Student: The target is a DUF2147 domain-containing protein from Maritalea: MNKFAKIGGAVALMLSMSAPAMAEMLNPEGMWTPGNKESRYEISYCGKKGTDLCAKVAWIDPKFVNNDNKKLLGTYLFEEIPMRGLNKWRGTIHFQGHKVNGTVKQLGGNKLSVKACLLFLCEEVMLDRVASK

The starting nanobody, numbered sequentially along its chain, is: QVQLQESGGGLVQAGGSLRLSCAASGRGFIFAYLGWYRQAPGKERELVATIDLFGNTNYADSVRGRFTIARDNAKNTVYLQMNSLNPEDTAVYYCNAKASESFGQLLRNYWGQGTQVTVSS

In silico complex, binder last:
């Protein structure tokens, strides 16, 4: 939809696109950590087409290692979740030993959102980039 | 952080019933594994029952068929219905949650203060 269709002001939110420089594909690959820094995830592209996203538990802060958590090293927070839009993936997320559907969005070069919901209740956590692998 | 408060313990005659409740508060607890453990005098703490967010349960053999664990996610509460009690069920009963502080896979154990259950013969 061109810019003239927006001159009517209020009628169609879906109709204009176009700051192309602002709608770029960001690079999600690298090392990421939640705000409390208890762990680190190595995020990479994966899957047959190379557009799925994988997040492997790469490190656990020693003060949080216990019998349940030590088994998580090398396992996945999410594995082969398919791309569902620009900077957006949706699929199975492993949360507290459960598999739930969730959405991963890259919000900036150094910020990812991971959101998972069950029924009406949702959790969202931000991941911050640490360092390139 | 998760905080747990048990209630519903007490003295009951053999063959009787008792219902324990545990109110949980804190972030991330919707997705927690919730459970009940017990510790009799001179014994180690043992698992009684667990329940996950989907309602899947696990019971110790000694209580299977007599005890029922349930959770109410809207109230963040776990219950233990104890039927056909016998003196061997006498113990301090502890509420347990395995939950994360952040949205991730790391689990921490949280425990209540315990509630005494005494089954007289």
């Amino acid at each position: 939809m061109n810019k003239f269709a927006k001159i009517g002001g209020a009628v169609a939110l879906m109709l204009s696109m176009s700051a192309p420089a602002m709608a770029e594909m960001l690079n999600p690959e690298g090392m990421w950590t939640p705000g409390n820094k208890e762990s680190r995830y190595e995020i990479s592209y994966c899957g047959k087409k190379g557009t799925d996203l994988c997040a492997k538990v790469a490190w656990i802060d020693p003060k949080f290692v216990n019998n349940d958590n030590k088994k998580l090293l090398g396992t996945y927070l999410f594995e082969e979740i398919p791309m569902r839009g620009l900077n957006k993936w949706r699929g199975t997320i492993h949360f507290q030993g459960h598999k739930v559907n969730g959405t991963v969005k890259q919000l900036g070069g150094n910020k990812l959102s991971v959101k998972a919901c069950l029924l009406f209740l949702c959790e969202e956590v931000m991941l911050d980039r640490v360092a390139s692998k | 952080q998760v905080q747990l408060q048990e209630s519903g313990g007490g003295l009951v005659q053999a063959g009787g019933s008792l219902r324990l409740s545990c109110a949980a508060s804190g972030r991330g607890f919707i997705f927690a594994y919730l459970g009940w453990y017990r510790q009799a005098p001179g014994k180690e703490r043992e698992l009684v029952a667990t329940i996950d967010l989907f309602g899947n349960t696990n019971y110790a053999d000694s209580v299977r068929g007599r005890f029922t664990i349930a959770r109410d996610n809207a109230k963040n509460t776990v219950y233990l219905q104890m039927n056909s009690l016998n003196p061997e069920d006498t113990a301090v009963y502890y509420c347990n949650a395995k939950a994360s502080e952040s949205f991730g896979q790391l689990l921490r154990n949280y425990w209540g203060q315990g509630t005494q259950v005494t089954v007289s013969s």

All structures and binding outcomes here are computed predictions, not measurements.

In the first trial, what is the predicted binding outcome of L107Y? The binder's Leu107, in CDR3, rests against the target's Gln96, and its backbone hydrogen-bonds to target Asn66 and Asn69.

Tutor: A reduction, so Leu107 stays. Tyrosine keeps the Gln96 contact and bonds to the backbone of target Gln96 and Gly97, but the Asn66 bond disappears. The larger ring may pull the loop out of place.

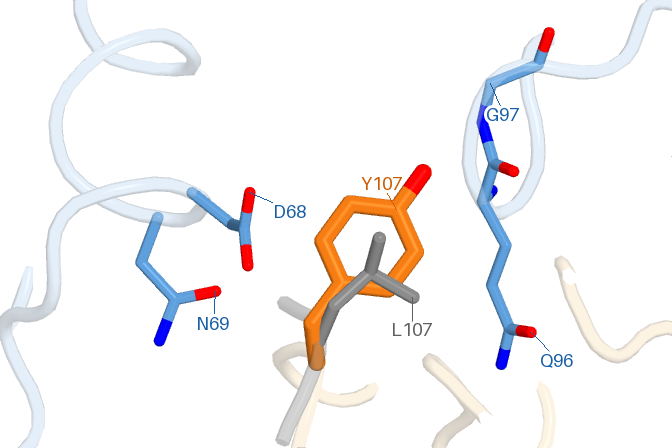
L107Y near target Asn69, Gln96 and Gly97, with the old side chain gray, the new one orange and target residues blue. Throughout, dashed lines are the polar contacts of just the one model drawn; a bond that most other predictions lack is treated as absent in the text.

Student: Gly104, in the binder's CDR3, only grazes target Phe95 and Gln96. What is the modelled consequence of G104L?

Tutor: Improvement. The pose shifts, and leucine settles against target Leu77, Val114, Val125 and Leu127, while its backbone bonds to Tyr41. It probably fills a hydrophobic pocket that glycine cannot. G104L enters the working design.

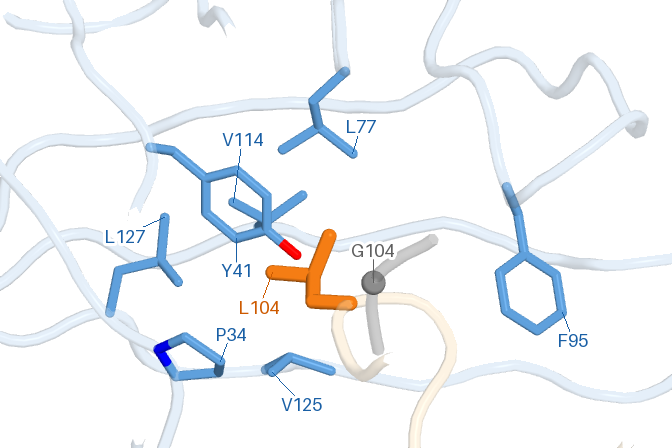
G104L with target Tyr41, Leu77, Val114, Val125 and Leu127.

Student: With Leu104 in that pocket, what does L104S predict for target engagement?

Tutor: Probably much weaker engagement. No reliable bound arrangement emerges, so there are no new contacts to read. A small polar side chain seems a poor substitute among those greasy residues, and leucine stays.

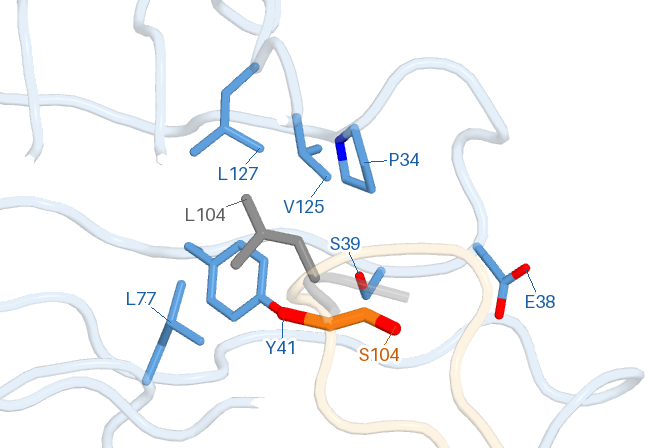
L104S with target Tyr41, Leu77, Val125 and Leu127.

Student: The binder's Tyr33, in CDR1, bonds to the backbone of target Gln96 and leans on His98. How should Y33P affect complex formation?

Tutor: It is predicted to be strongly disfavoured, and the binder can no longer be placed with confidence. Proline lacks tyrosine's reach and hydroxyl, and may also distort the backbone. We keep Tyr33.

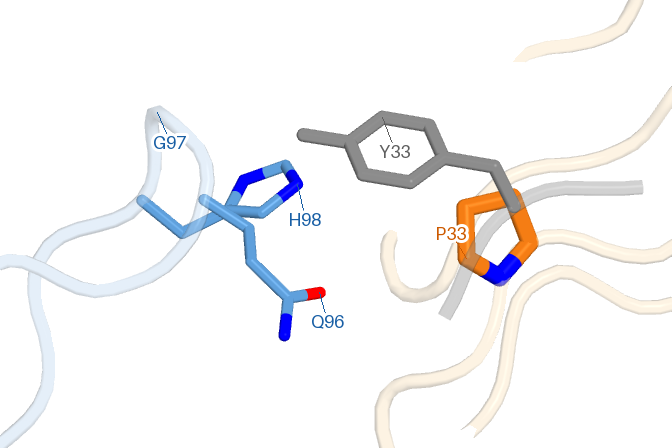
Y33P with target Gln96, Gly97 and His98.

Student: Gln105, in the binder's CDR3, lies against target Pro34 and Asn36, bonding to Asn36 and, through its backbone, to Gln96. Would Q105R be expected to hold the target more firmly?

Tutor: No, about as firmly as before. Arginine forms a salt bridge with target Glu38 but gives up the Pro34 contact and the Asn36 bond. The exchange appears roughly even, and the mutation is not kept.

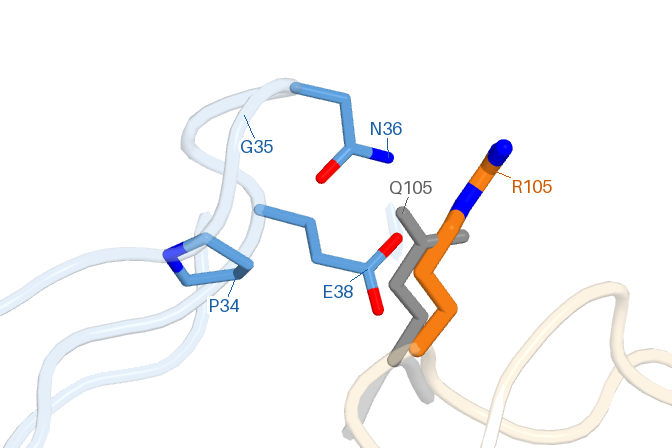
Q105R with target Pro34, Asn36 and Glu38.

Student: The binder's Ser102, also in CDR3, only brushes target Phe95, Glu123 and Val125. What is the expected affinity change for S102G?

Tutor: A decrease, so serine stays. Glycine just skims Glu123, and further along the loop, binder Gln105 and Leu107 lose their backbone bonds to target Gln96. Added flexibility here may unsettle CDR3.

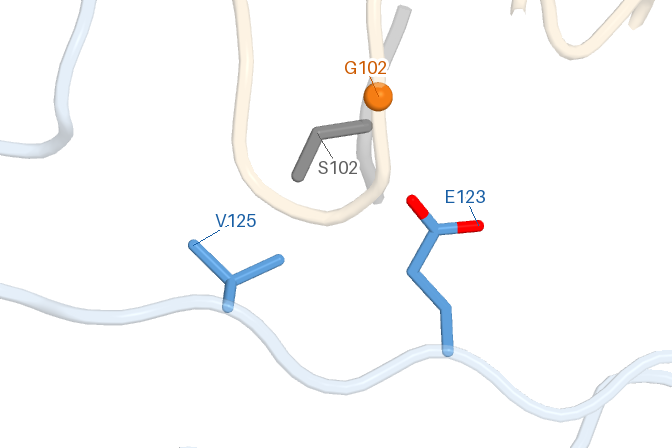
S102G with target Glu123 and Val125.

Student: And the predicted outcome of S102E, at that same lightly touching serine?

Tutor: No meaningful shift. Glutamate merely grazes target Val125. Binder Ile30 gains contacts while Phe103 loses a backbone bond to target Glu123. Perhaps having a side chain here matters more than which one. Ser102 remains.

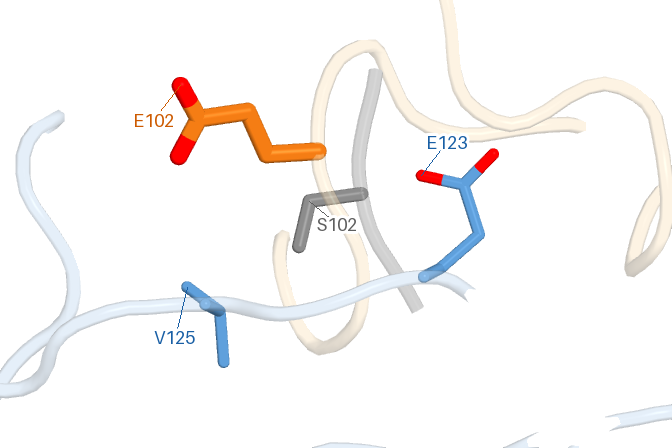
S102E with target Glu123 and Val125.

Student: Asn56, in the binder's CDR2, has no consistent contact with the target. What is the prediction for N56D?

Tutor: Improvement. Aspartate sits at the fringe of target His98, and binder Ile30 gains contact with target Leu121 and Glu123, though other contacts are lost. These changes do not clearly explain the gain. N56D joins the working design.

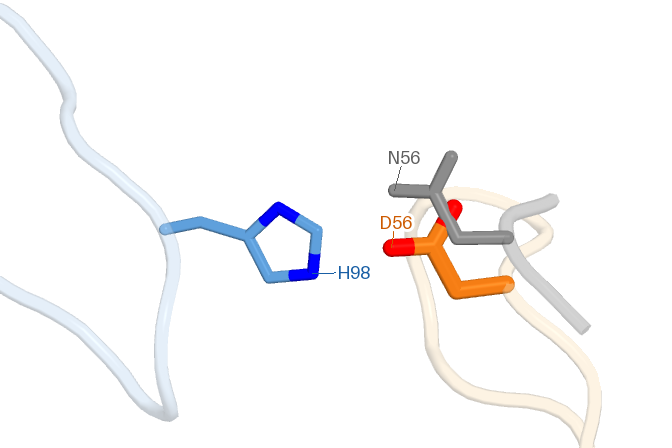
N56D beside target His98.

Student: Binder Leu107 still rests on target Gln96. What does L107A predict for engagement?

Tutor: Probably weaker engagement. Alanine still touches Gln96, but binder Lys98 loses its salt bridge to target Asp68, and binder Phe103 loses contact with target Val114. Since both a larger and a smaller residue fare worse, leucine's size may help seat the loop. It stays.

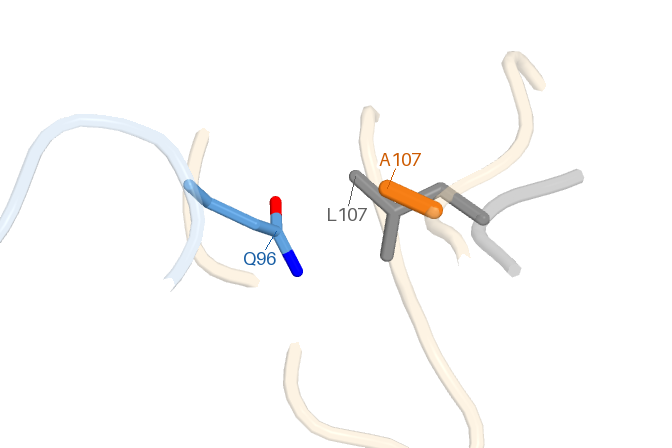
L107A beside target Gln96.

Student: Binder Tyr33 now lies against target Gln96 and bonds to its backbone. How should Y33G affect complex formation?

Tutor: It is predicted to be strongly disfavoured. Glycine makes no lasting contact, and binder Ile30 comes away from target Leu118 and Glu123. Removing the ring seems to cost CDR1 an anchor, so tyrosine stays.

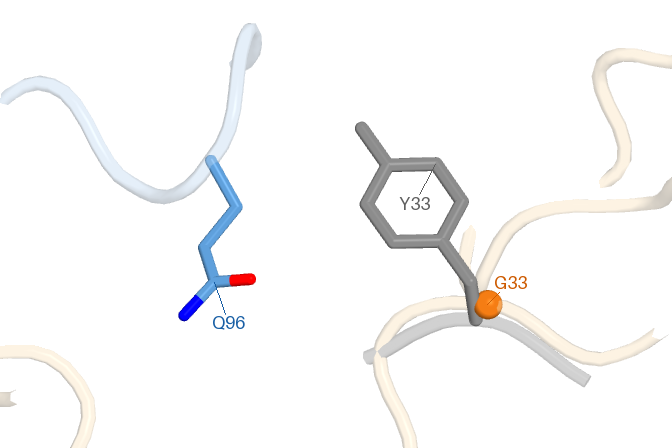
Y33G beside target Gln96.

Student: Would Y33T, at that same contact with target Gln96, be expected to hold on more firmly?

Tutor: No, far less firmly. Threonine hardly reaches Gln96, and binder Asp52 loses contact with target His98. A hydroxyl on a short side chain is apparently not enough. All the substitutions point to a need for tyrosine's length and bulk, and it is retained.

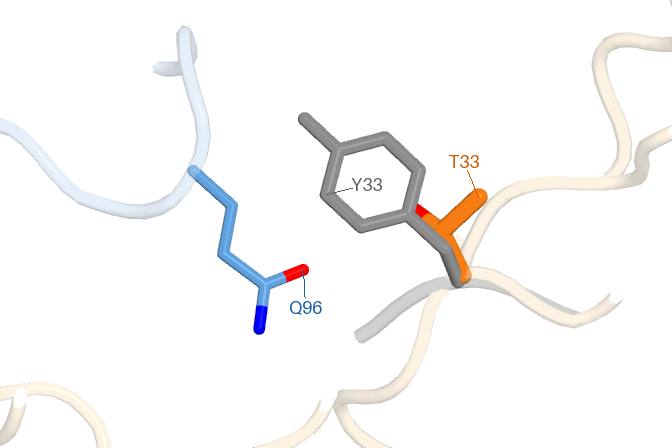
Y33T beside target Gln96.

Student: Binder Gln105 still touches target Pro34 and Asn36, now without its hydrogen bonds. What is the expected affinity change for Q105G?

Tutor: An increase. Glycine only brushes target Glu38, but binder Glu101 gains a bond to target Asn36, despite approaching the like-charged Glu38, and binder Lys98 nestles against target Asp68. Dropping the side chain may let the loop settle better. Q105G is carried forward.

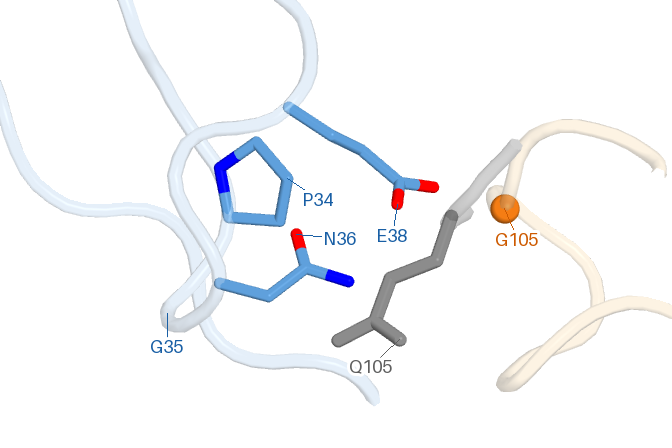
Q105G with target Pro34, Asn36 and Glu38.

Student: Leu106, in the binder's CDR3, sits against target Glu38, Ile60, Phe64 and Asn69, with a backbone bond to Glu38. What is the predicted outcome of L106D?

Tutor: A large reduction. The binder takes a different pose, with aspartate touching and bonding to Asn69 alone. A negative charge probably suits neither the hydrophobic Ile60 and Phe64 nor the acidic Glu38. Leu106 stays.

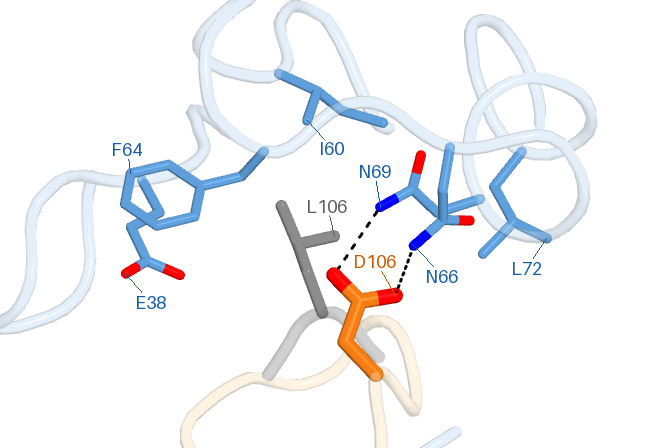
L106D with target Glu38, Ile60, Phe64 and Asn69.

Student: Ala32, in the binder's CDR1, is only faintly in touch with target Phe95 and Gln96. What is the modelled consequence of A32K?

Tutor: Decline. Lysine reaches target His98, but binder Tyr33 stops resting on Gln96, and binder Ile30 and Phe54 lose contact with target Leu118 and Phe95, respectively. The long, charged side chain may displace its neighbours, so we keep alanine.

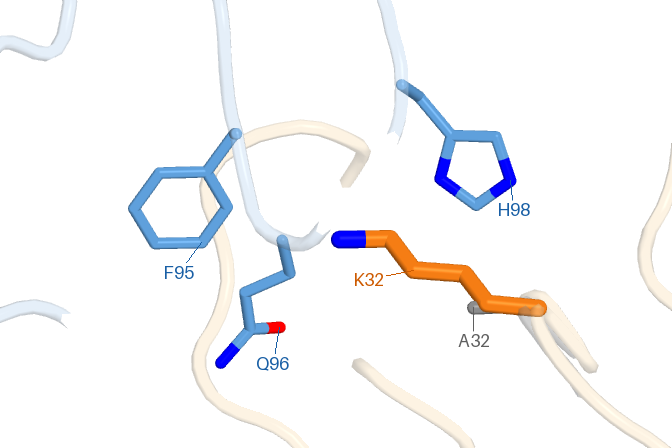
A32K with target Phe95, Gln96 and His98.

Student: Asn109, in the binder's CDR3, hydrogen-bonds to target Asp68. What does N109S predict for engagement?

Tutor: Probably no change. Serine has no persistent contact, and binder Leu106 loses its backbone bond to target Glu38, while binder Tyr33 gains a bond to target Gln96. The bond from Asn109 looks dispensable, but the working design stays as it is.

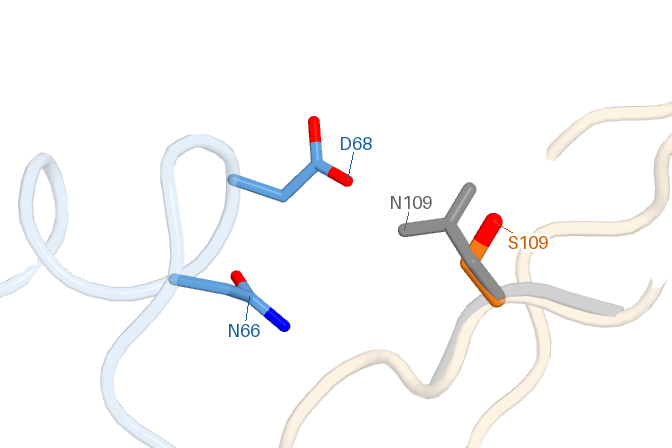
N109S with target Asn66 and Asp68.

Student: Binder Asp56 is at the fringe of target His98. How should D56Y affect complex formation?

Tutor: It is predicted to leave it essentially unaffected. Tyrosine lies against His98 without a clear benefit. Because a neutral ring does about as well as aspartate, negative charge is unlikely to be essential here. Asp56 remains.

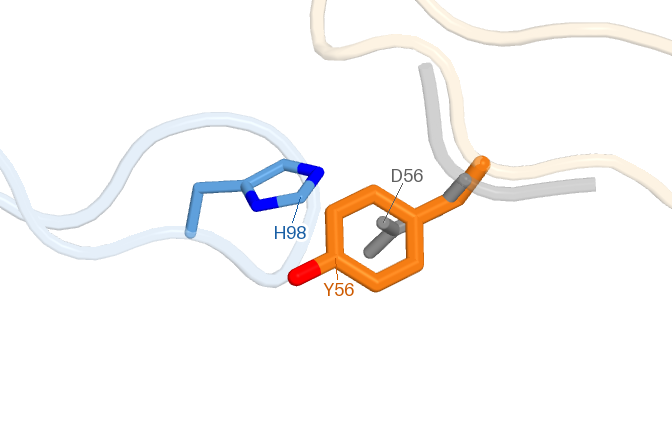
D56Y beside target His98.

Student: Arg108, in the binder's CDR3, forms a salt bridge with target Glu38 and rests on Phe64. Would R108Y be expected to hold the target more firmly?

Tutor: No, far less firmly, and the prediction settles on no trustworthy complex. Tyrosine might lie against Phe64, but it cannot supply the positive charge that pairs with Glu38, which is a likely cause. Arg108 stays.

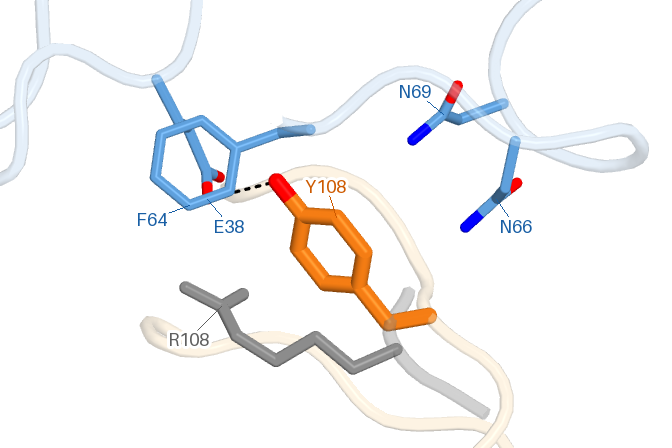
R108Y with target Glu38, Phe64, Asn66 and Asn69.

Student: Which design is best overall?

Tutor: The one carrying N56D+G104L+Q105G. It is predicted to bind far better than the starting nanobody, with a confidently modelled interface. Its sequence is: QVQLQESGGGLVQAGGSLRLSCAASGRGFIFAYLGWYRQAPGKERELVATIDLFGDTNYADSVRGRFTIARDNAKNTVYLQMNSLNPEDTAVYYCNAKASESFLGLLRNYWGQGTQVTVSS

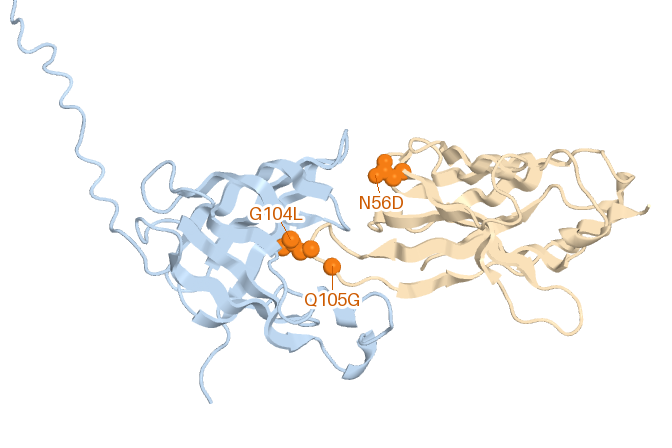
The final complex, with the target pale blue, the binder pale orange and side chains that differ from the start as orange spheres.

Student: So what does this target want from a binder?

Tutor: The predictions favour a CDR3 that covers its hydrophobic patches. Binder Leu104 fits against target Leu77, Val114 and Val125, and binder Leu106 against target Ile60 and Phe64. Binder Phe103 spreads over a surface including target Ile93, Phe95 and Leu118, though no trial tests it. Around these, the binder does best with a medium-sized leucine at 107, a positive arginine at 108 facing target Glu38, and a glycine at 105.

In CDR1, the predictions favour Tyr33 reaching target Gln96, beside a small residue at 32. In CDR2, the untested Asp52, Leu53 and Phe54 cover the region of target His98 and Leu118, and either aspartate or tyrosine suits binder position 56. Position 109 tolerates serine, and 102 tolerates glutamate.

The changes to avoid in the binder are small polar or acidic residues at 104 and 106, a shortened side chain at 33, tyrosine at 108, alanine or tyrosine at 107, glycine at 102 and lysine at 32. An extra salt bridge or hydrogen bond alone is no promise of better predicted binding, because contacts elsewhere often give way.